The surface this antibody covers is mostly helical, with a little loop at its edges, and it mixes charged side chains with hydrophobic patches of leucine and alanine. It belongs to a bacterial target, the transcription regulator PadR N-terminal domain-containing protein.

Here is the target sequence: MELRGHLDLMLLSSLRQLGSAHGYAIIVALRDGSDGVFDLPEGTVYPALHRLERAGLVNSDWDTSGARRRRVYRLTTDGTAALAAKQREWHAFAHGMRALIAPTASEGLA

And here is our starting antibody Fv: VH: QVQLVQSGAEVKKPGASVKVSCKAFGYTFISYDLHWVRQAPGQGLEWVGWINIFLNFPRYAQKFQGRVTMTRDTSISTAYMELSRLRSDDTAVYYCAREMDEDYLGLDSWGQGTMVTVSS VL: DIQMTQSPSSVSASVGDRVTIACQASQYIGKYLNWYQQRPGKAPQLLIYAASKLQSGVPSRFSGSGSGTDFTLTINSLQPEDFATYYCQQGYALPLTFGGGTKLEIK

Predicted complex (target, then binder):
């Protein structure tokens, strides 16, 4: 399974966008934000959140404001820093790949 | 067939630095985190630190903070641990170990160990 | 940091004996407890994870039990190749911490 490392990036990125979220909201955000490409089960997402929390990249607290108690996740300072560093790497990679694989400007934009 | 192969033994003087390498075989390197654990002669196991390989993000045990750096090169599936300002009580076998795919933080594959000897 | 206390520090036993090794955490760790075997001159090997689950390839004479703070590794019908040092390790939080080890000597 080659998803695990990329899963960490996807989870940190989702939490950055959401601010704070319970685990199911993260699952929905990944699916909707990727037009269904990342439709991940709870059995994949929750263990990854636990690993990131043990590493100090995310935090969680219990939210009891609703009908059921839910665990709410958010980035830590370290999680935000790790995400920012990886986003810079990804932006450079994506920029290069887009320039390389995109049709030429006169051909592809027509 | 998961295998972690470490660099050879090192003899160092106090105040020097050592850099130990750990090359991964038989699995997707960026998909697993790595830990470094040391064992002084006749002693137990002591955690040195961990690195998230994909994110390139390390954590260190407090006693090593400021003296240890953990890095990796994903193009050659290799992790590194560098320990500076060596002291005689840093003499130990240093292991790299892969974190299991379960959320129990077990170390399911270990390198053969690298003996680092610090003596005047 | 979570302190792991392991007892006894050493034990002598005969082939065929049942041996029990204890491990205690300084705080609640649920089932986040792993056991390792280290033969002389070799790297440690994961034996049991999640307190009671055997790693692939580990003989069924090894078993683990416990939850919370108190854990036990049991070796039934001790074999000559079981001469080694055994370590517990909590996986509840970083830093990972290990017990002091139990050296098992075969009489």
């Amino acid at each position: 399974m080659e998803l695990r490392g990329h899963l960490d990036l996807m989870l940190l990125s989702s939490l950055r966008q959401l601010g704070s979220a319970h685990g199911y909201a993260i699952i929905v955000a990944l699916r909707d934000g990727s037009d269904g490409v990342f439709d991940l089960p709870e059995g994949t997402v929750y263990p990854a959140l636990h690993r990131l929390e043990r590493a100090g990249l995310v935090n969680s607290d219990w939210d009891t404001s609703g009908a059921r108690r839910r665990r709410v996740y958010r980035l830590t300072t370290d999680g935000t820093a790790a995400l920012a560093a990886k986003q810079r790497e990804w932006h450079a990679f994506a920029h290069g790949m887009r320039a390389l694989i995109a049709p030429t400007a006169s051909e592809g934009l027509a | 067939q998961v295998q972690l192969v470490q660099s050879g033994a090192e003899v160092k003087k106090p105040g020097a630095s050592v850099k130990v390498s750990c090359k991964a075989f038989g699995y997707t390197f960026i998909s697993y985190d790595l830990h470094w654990v040391r064992q002084a002669p006749g002693q137990g196991l002591e955690w040195v630190g961990w690195i998230n390989i994909f994110l390139n993000f390390p954590r260190y045990a407090q006693k090593f903070q400021g003296r240890v750096t953990m890095t990796r090169d994903t193009s050659i599936s290799t992790a590194y641990m560098e320990l500076s300002r060596l002291r005689s009580d840093d003499t130990a076998v240093y292991y790299c170990a892969r974190e299991m795919d379960e959320d129990y933080l077990g170390l399911d594959s270990w390198g053969q160990g690298t003996m680092v000897t610090v003596s005047s | 940091d979570i302190q792991m206390t392991q007892s006894p520090s050493s034990v002598s036993a005969s082939v065929g004996d049942r041996v029990t090794i204890a491990c205690q955490a300084s705080q609640y760790i649920g089932k986040y407890l792993n056991w390792y075997q280290q033969r002389p001159g070799k790297a440690p090997q994961l034996l049991i994870y999640a307190a009671s689950k055997l790693q692939s390839g580990v003989p069924s004479r090894f078993s683990g039990s416990g939850s919370g703070t108190d854990f036990t590794l049991t070796i039934n019908s001790l074999q000559p190749e079981d001469f080694a040092t055994y370590y517990c390790q909590q996986g509840y939080a970083l830093p990972l911490t290990f017990g002091g080890g139990t050296k098992l000597e075969i009489k």

Every structure and every change in binding you will meet is computed, and none is measured. Binder residues carry H: for the heavy chain or L: for the light, target residues have no prefix, and numbering runs sequentially along each chain. Each design is built on the running best and compared with it.

We begin with L:L96F, and the modelled interface improves. L:Leu96, in CDR-L3, has no steady contact with the target, whereas L:Phe96 lies against Arg54, plausibly because a broad aromatic ring suits an arginine. Nearby, Arg54 trades its salt bridge with H:Asp103 for one with H:Glu99. This becomes the running best.

With H:R59S, predicted affinity falls sharply. H:Arg59, in CDR-H2, forms a salt bridge with Asp78 and a hydrogen bond to the backbone of Ala55. The serine variant cannot be placed reliably, but a short, neutral side chain presumably cannot do both jobs.

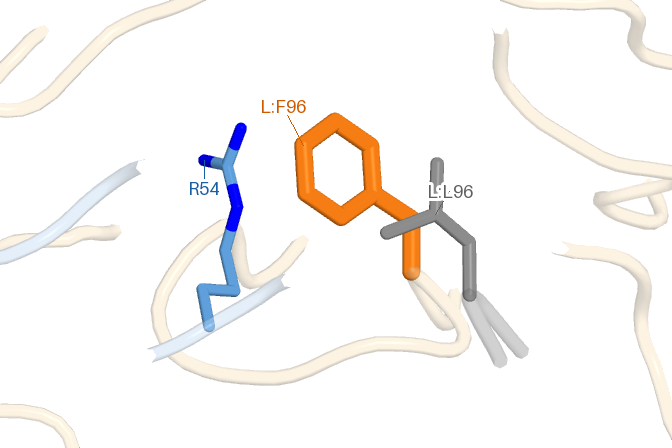
L:L96F is shown beside Arg54, with the old side chain gray, the new one orange and target residues blue. Only one of the repeated predictions is pictured each time, with dashes for its possible hydrogen bonds; the text goes by what most predictions agree on, which may be fewer bonds.

Correction of order: each figure belongs at the end of its own design, so the full text runs as follows.

The surface this antibody covers is mostly helical, with a few loop residues, and it mixes charged side chains with hydrophobic leucines and alanines. We return to it with the H:R59S design just described.

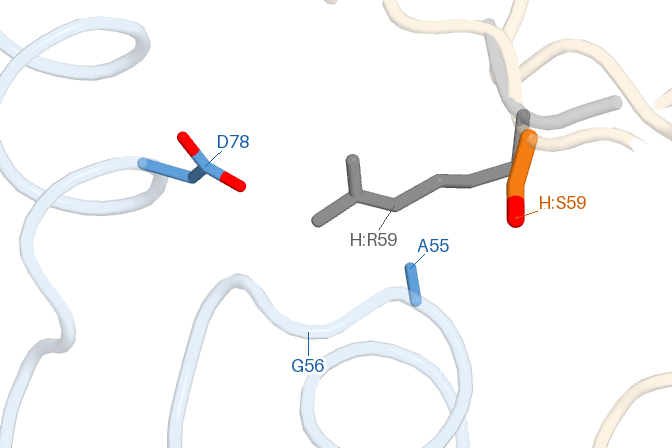
H:R59S is shown with Ala55, Gly56 and Asp78.

H:E99W scores far below the running best. H:Glu99, in CDR-H3, makes salt bridges with Arg4 and Arg54, plus a backbone hydrogen bond to Arg4. No dependable pose emerges with tryptophan. The likely trouble is a bulky, uncharged ring where the arginines had an acidic partner.

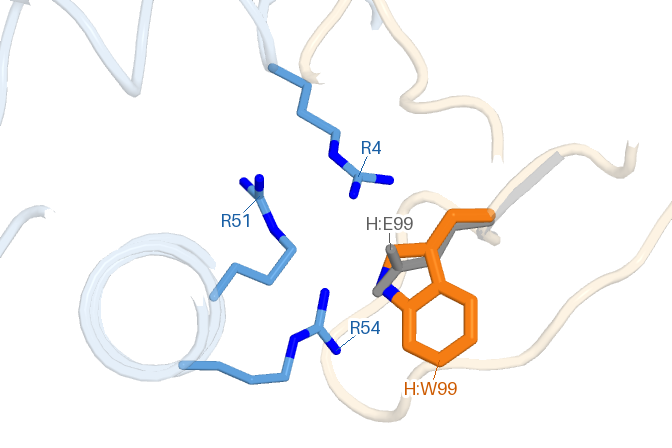
H:E99W is laid onto the earlier design's pose, beside Arg4, Arg51 and Arg54.

Further along that loop, H:D101Y leaves predicted affinity about the same. H:Asp101 only grazes Met1 and Arg4, while tyrosine rests against Arg4. The added contact brings no clear benefit, so we keep the aspartate.

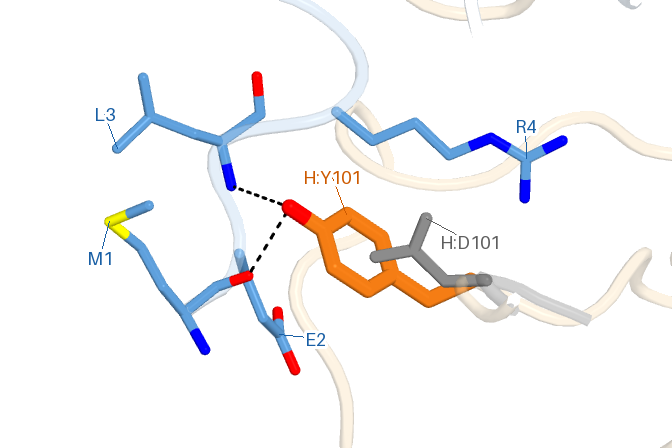
H:D101Y is shown with target residues Met1 through Arg4.

Now to CDR-H1 and H:D33G, where the modelled interface deteriorates badly. H:Asp33 sits near the like charge of Asp8, but it also forms salt bridges with Arg4 and Arg51. The glycine variant's placement is uncertain, though losing those attractions may well outweigh any relief from repulsion.

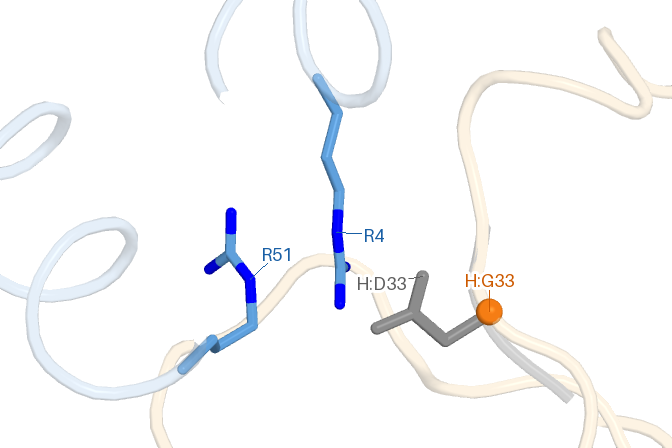
H:D33G is shown with Arg4 and Arg51.

L:Y32L, in CDR-L1, comes out behind in the prediction. Both tyrosine and leucine lean on His50, but with leucine, L:Tyr92 loses its own contact with that histidine. Perhaps the flat ring organizes this corner better than a branched side chain does.

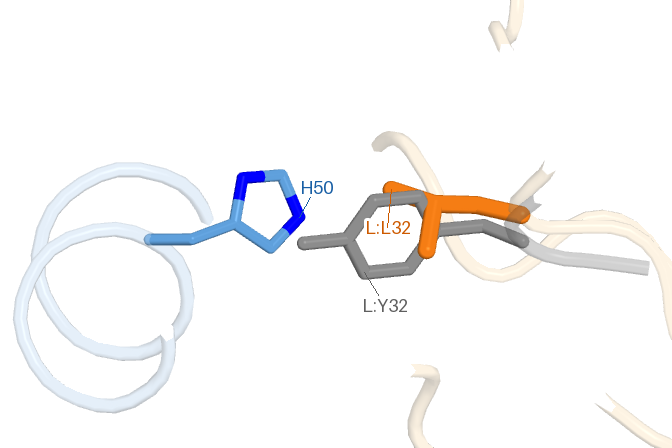
L:Y32L is shown next to His50.

Back in CDR-H2, H:F54M/H:F57H scores far below the running best. H:Phe54 nestles against Gly5, His6, Leu9 and Lys86, and H:Phe57 covers Leu57 and Asp78. Flexible methionine and more polar histidine may fit these patches less well, but with paired edits and no trustworthy pose, we cannot divide the blame.

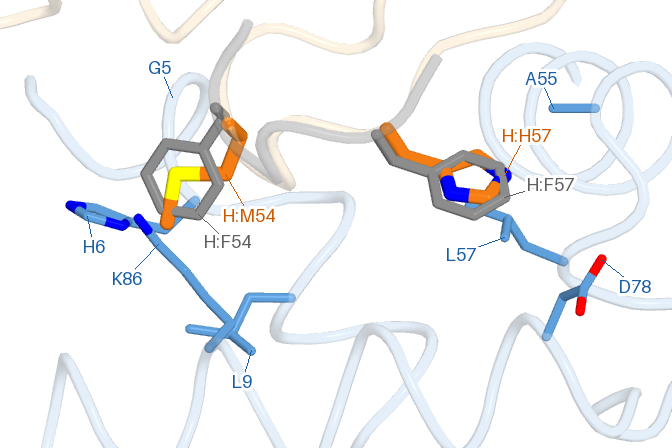
H:F54M/H:F57H is shown with Gly5, His6, Leu9, Leu57, Asp78 and Lys86.

H:D101E comes out about level in the prediction. The longer acid brushes Leu3 and Arg4 where aspartate brushes Met1 and Arg4. Taken with the tyrosine result, that suggests a tolerant position, and the running best stands.

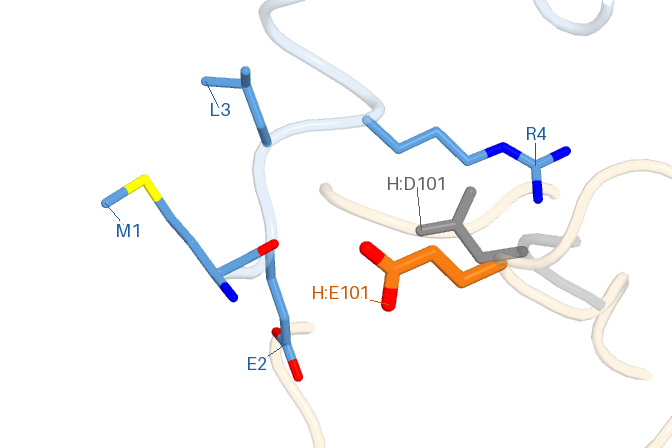
H:D101E is shown with Met1, Glu2, Leu3 and Arg4.

With H:D33I, predicted affinity falls steeply. We have no reliable structure to inspect, but isoleucine cannot replace the aspartate's salt bridges to Arg4 and Arg51. Hydrophobic bulk seems no more useful here than having no side chain.

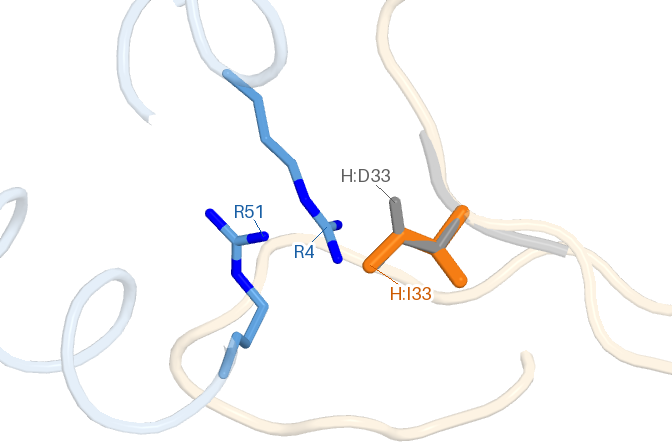
H:D33I is laid onto the earlier design's pose, beside Arg4 and Arg51.

Next is H:F54N/H:D103M, and the modelled interface deteriorates. H:Asn54 keeps the backbone hydrogen bond to Lys86 and adds a bond to the Gly5 backbone, but gives up the ring's packing. In CDR-H3, H:Met103 settles against Pro47, which the aspartate hardly reaches. Meanwhile Arg4 loses its salt bridges to H:Asp33 and H:Glu99. The new contacts apparently fail to repay the losses, though either edit could be responsible.

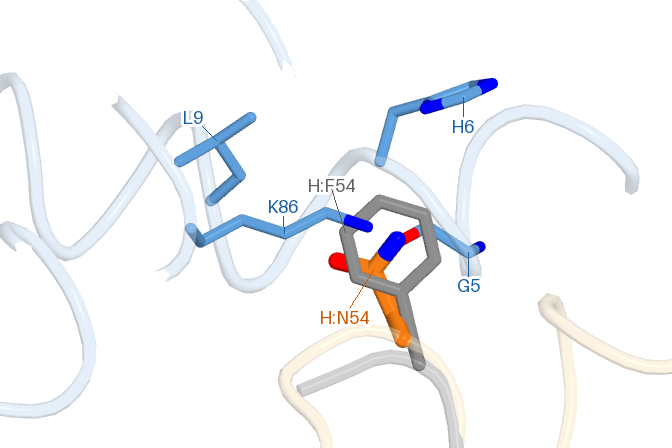
H:F54N is shown with Gly5, His6, Leu9 and Lys86.

With H:F54Y/H:L105D, predicted affinity rises. H:Tyr54 retains the phenylalanine's contacts and adds a hydrogen bond to His6. In CDR-H3, the packing of H:Leu105 against Arg51 gives way to an aspartate that just skims Arg54. Elsewhere, H:Glu102 gains a backbone hydrogen bond to Arg51 and H:Asp33 is no longer close to Asp8, although H:Glu99 lets go of Arg4. The hydroxyl may help, as may extra negative charge near the arginines. Neither edit is tested alone, and both join the running best.

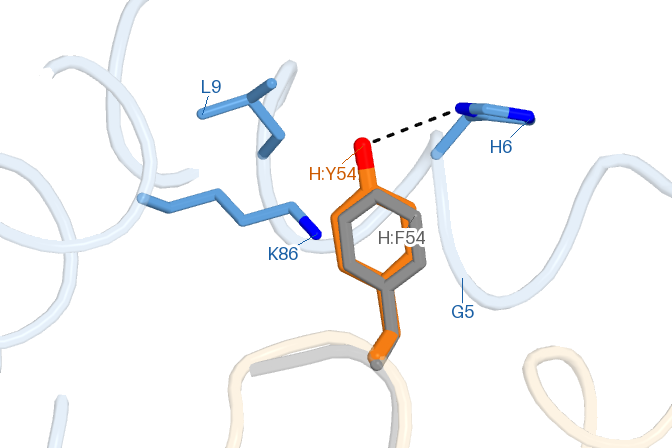
H:F54Y is shown with Gly5, His6, Leu9 and Lys86.

H:D33W/H:F57Y comes out far behind in the prediction. In the running best, H:Asp33 now makes only glancing contact with Arg4 and Arg54, and H:Phe57 still lies on Leu57 and Asp78. The variant finds no convincing pose. Earlier results at H:Asp33 make tryptophan the natural suspect, but they do not clear the tyrosine.

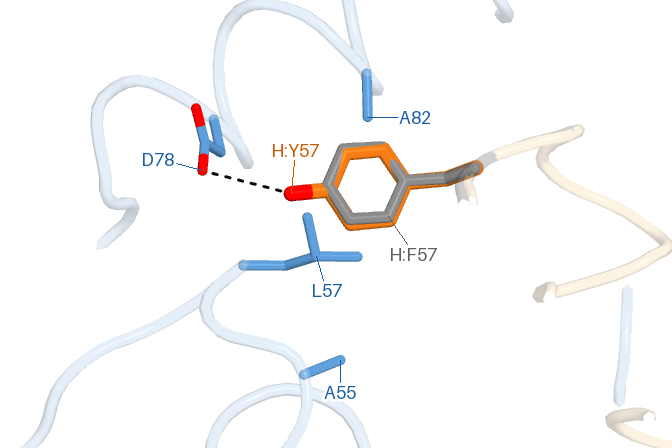
H:F57Y is shown with Ala55, Leu57, Asp78 and Ala82.

H:S31Y, in CDR-H1, scores about even with the running best. Serine's hydrogen bond to Glu2 is exchanged for ring packing against Glu2 and Gly5. That looks like a fair trade, and the serine stays.

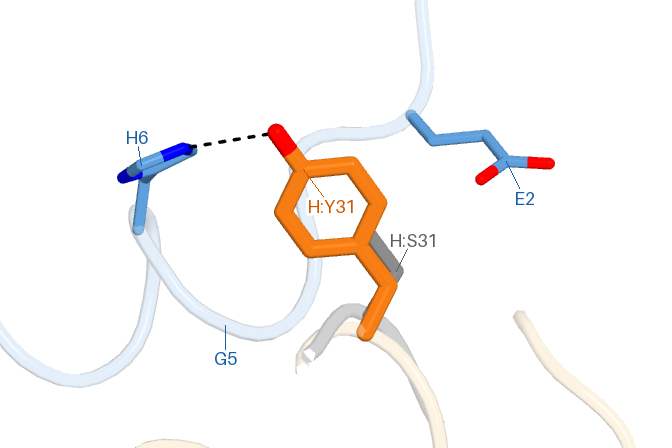
H:S31Y is shown with Glu2, Gly5 and His6.

With L:Y92K, in CDR-L3, the modelled interface improves. Tyrosine and lysine alike make only faint contact with His50 and Arg54, so the contacts do not explain the gain. We carry the lysine forward in the running best.

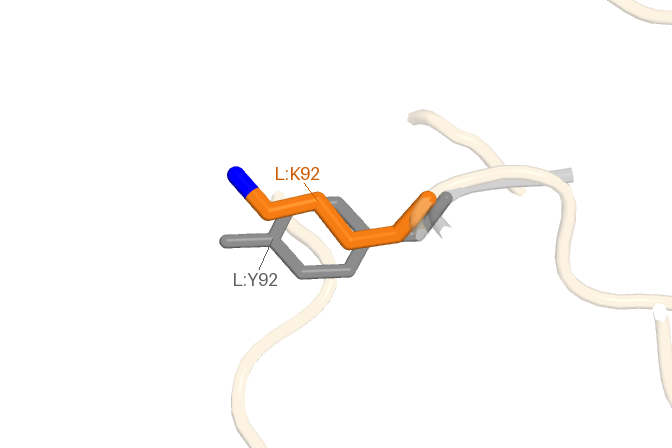
L:Y92K is shown with no target residue near enough to draw.

H:D33N scores far below that running best. The aspartate scarcely reaches Arg54, the asparagine scarcely reaches Arg4, and backbone hydrogen bonds even appear from H:Met100 to Arg4 and from L:Gly91 to Arg54. These contacts do not account for the drop. Since asparagine keeps roughly the shape and removes the charge, longer-range attraction to the arginines is a reasonable inference, and it fits every replacement tried here.

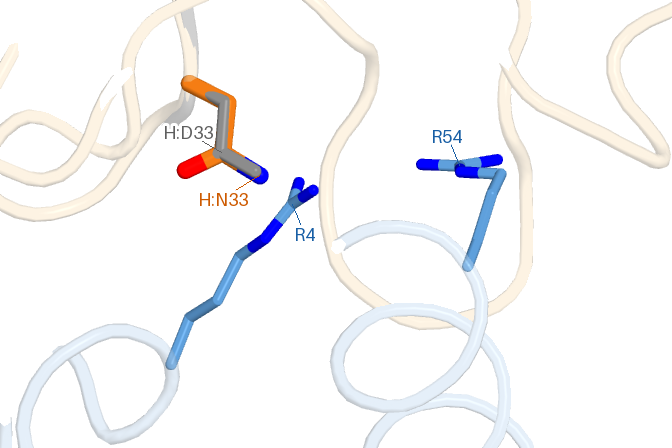
H:D33N is shown with Arg4 and Arg54.

With H:Y54W, predicted affinity falls. Tryptophan still presses against Gly5, His6 and Lys86, and it hydrogen bonds to the Gly5 backbone. However, it loses tyrosine's contact with Leu9 and the hydrogen bond to His6, which suggests the larger ring fits this patch less well.

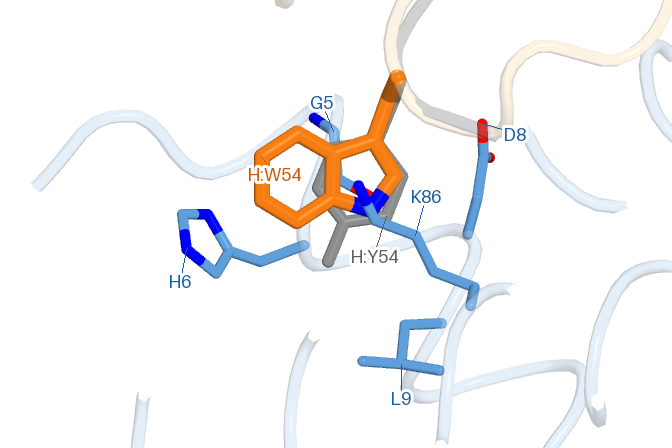
H:Y54W is shown with Gly5, His6, Asp8, Leu9 and Lys86.

So the best design overall carries H:F54Y/H:L105D/L:Y92K/L:L96F. It comes out far ahead of the start in the prediction, with moderate confidence in the modelled interface.

Here is its sequence: VH: QVQLVQSGAEVKKPGASVKVSCKAFGYTFISYDLHWVRQAPGQGLEWVGWINIYLNFPRYAQKFQGRVTMTRDTSISTAYMELSRLRSDDTAVYYCAREMDEDYDGLDSWGQGTMVTVSS VL: DIQMTQSPSSVSASVGDRVTIACQASQYIGKYLNWYQQRPGKAPQLLIYAASKLQSGVPSRFSGSGSGTDFTLTINSLQPEDFATYYCQQGKALPFTFGGGTKLEIK

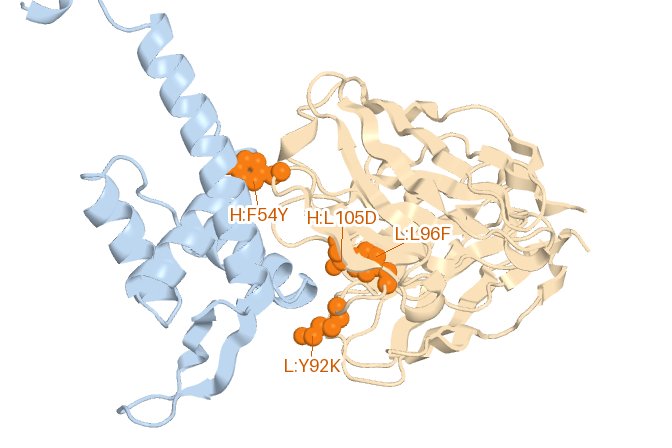
The whole final complex is shown with the target pale blue, the binder pale orange and the side chains that differ from the start as orange spheres.

What, then, does this target want from a binder? Facing Arg4, Arg51 and Arg54, the predictions favor acidic side chains, above all H:Asp33 and H:Glu99, together with the aromatic L:Phe96 against Arg54. In CDR-H2 they favor a six-membered ring over Gly5, His6, Leu9 and Lys86, as H:Tyr54 provides, and the long, positive H:Arg59 reaching Asp78 and Ala55. They also prefer L:Tyr32 to leucine beside His50. H:Phe57 and H:Asp105 belong to the best design without having been tested alone, and L:Lys92 is favored for no visible reason.

There seems to be room to vary H:Ser31 and H:Asp101. What the predictions tell us to avoid is neutralizing H:Asp33 or H:Glu99, cutting H:Arg59 down to serine, or enlarging H:Tyr54 to tryptophan.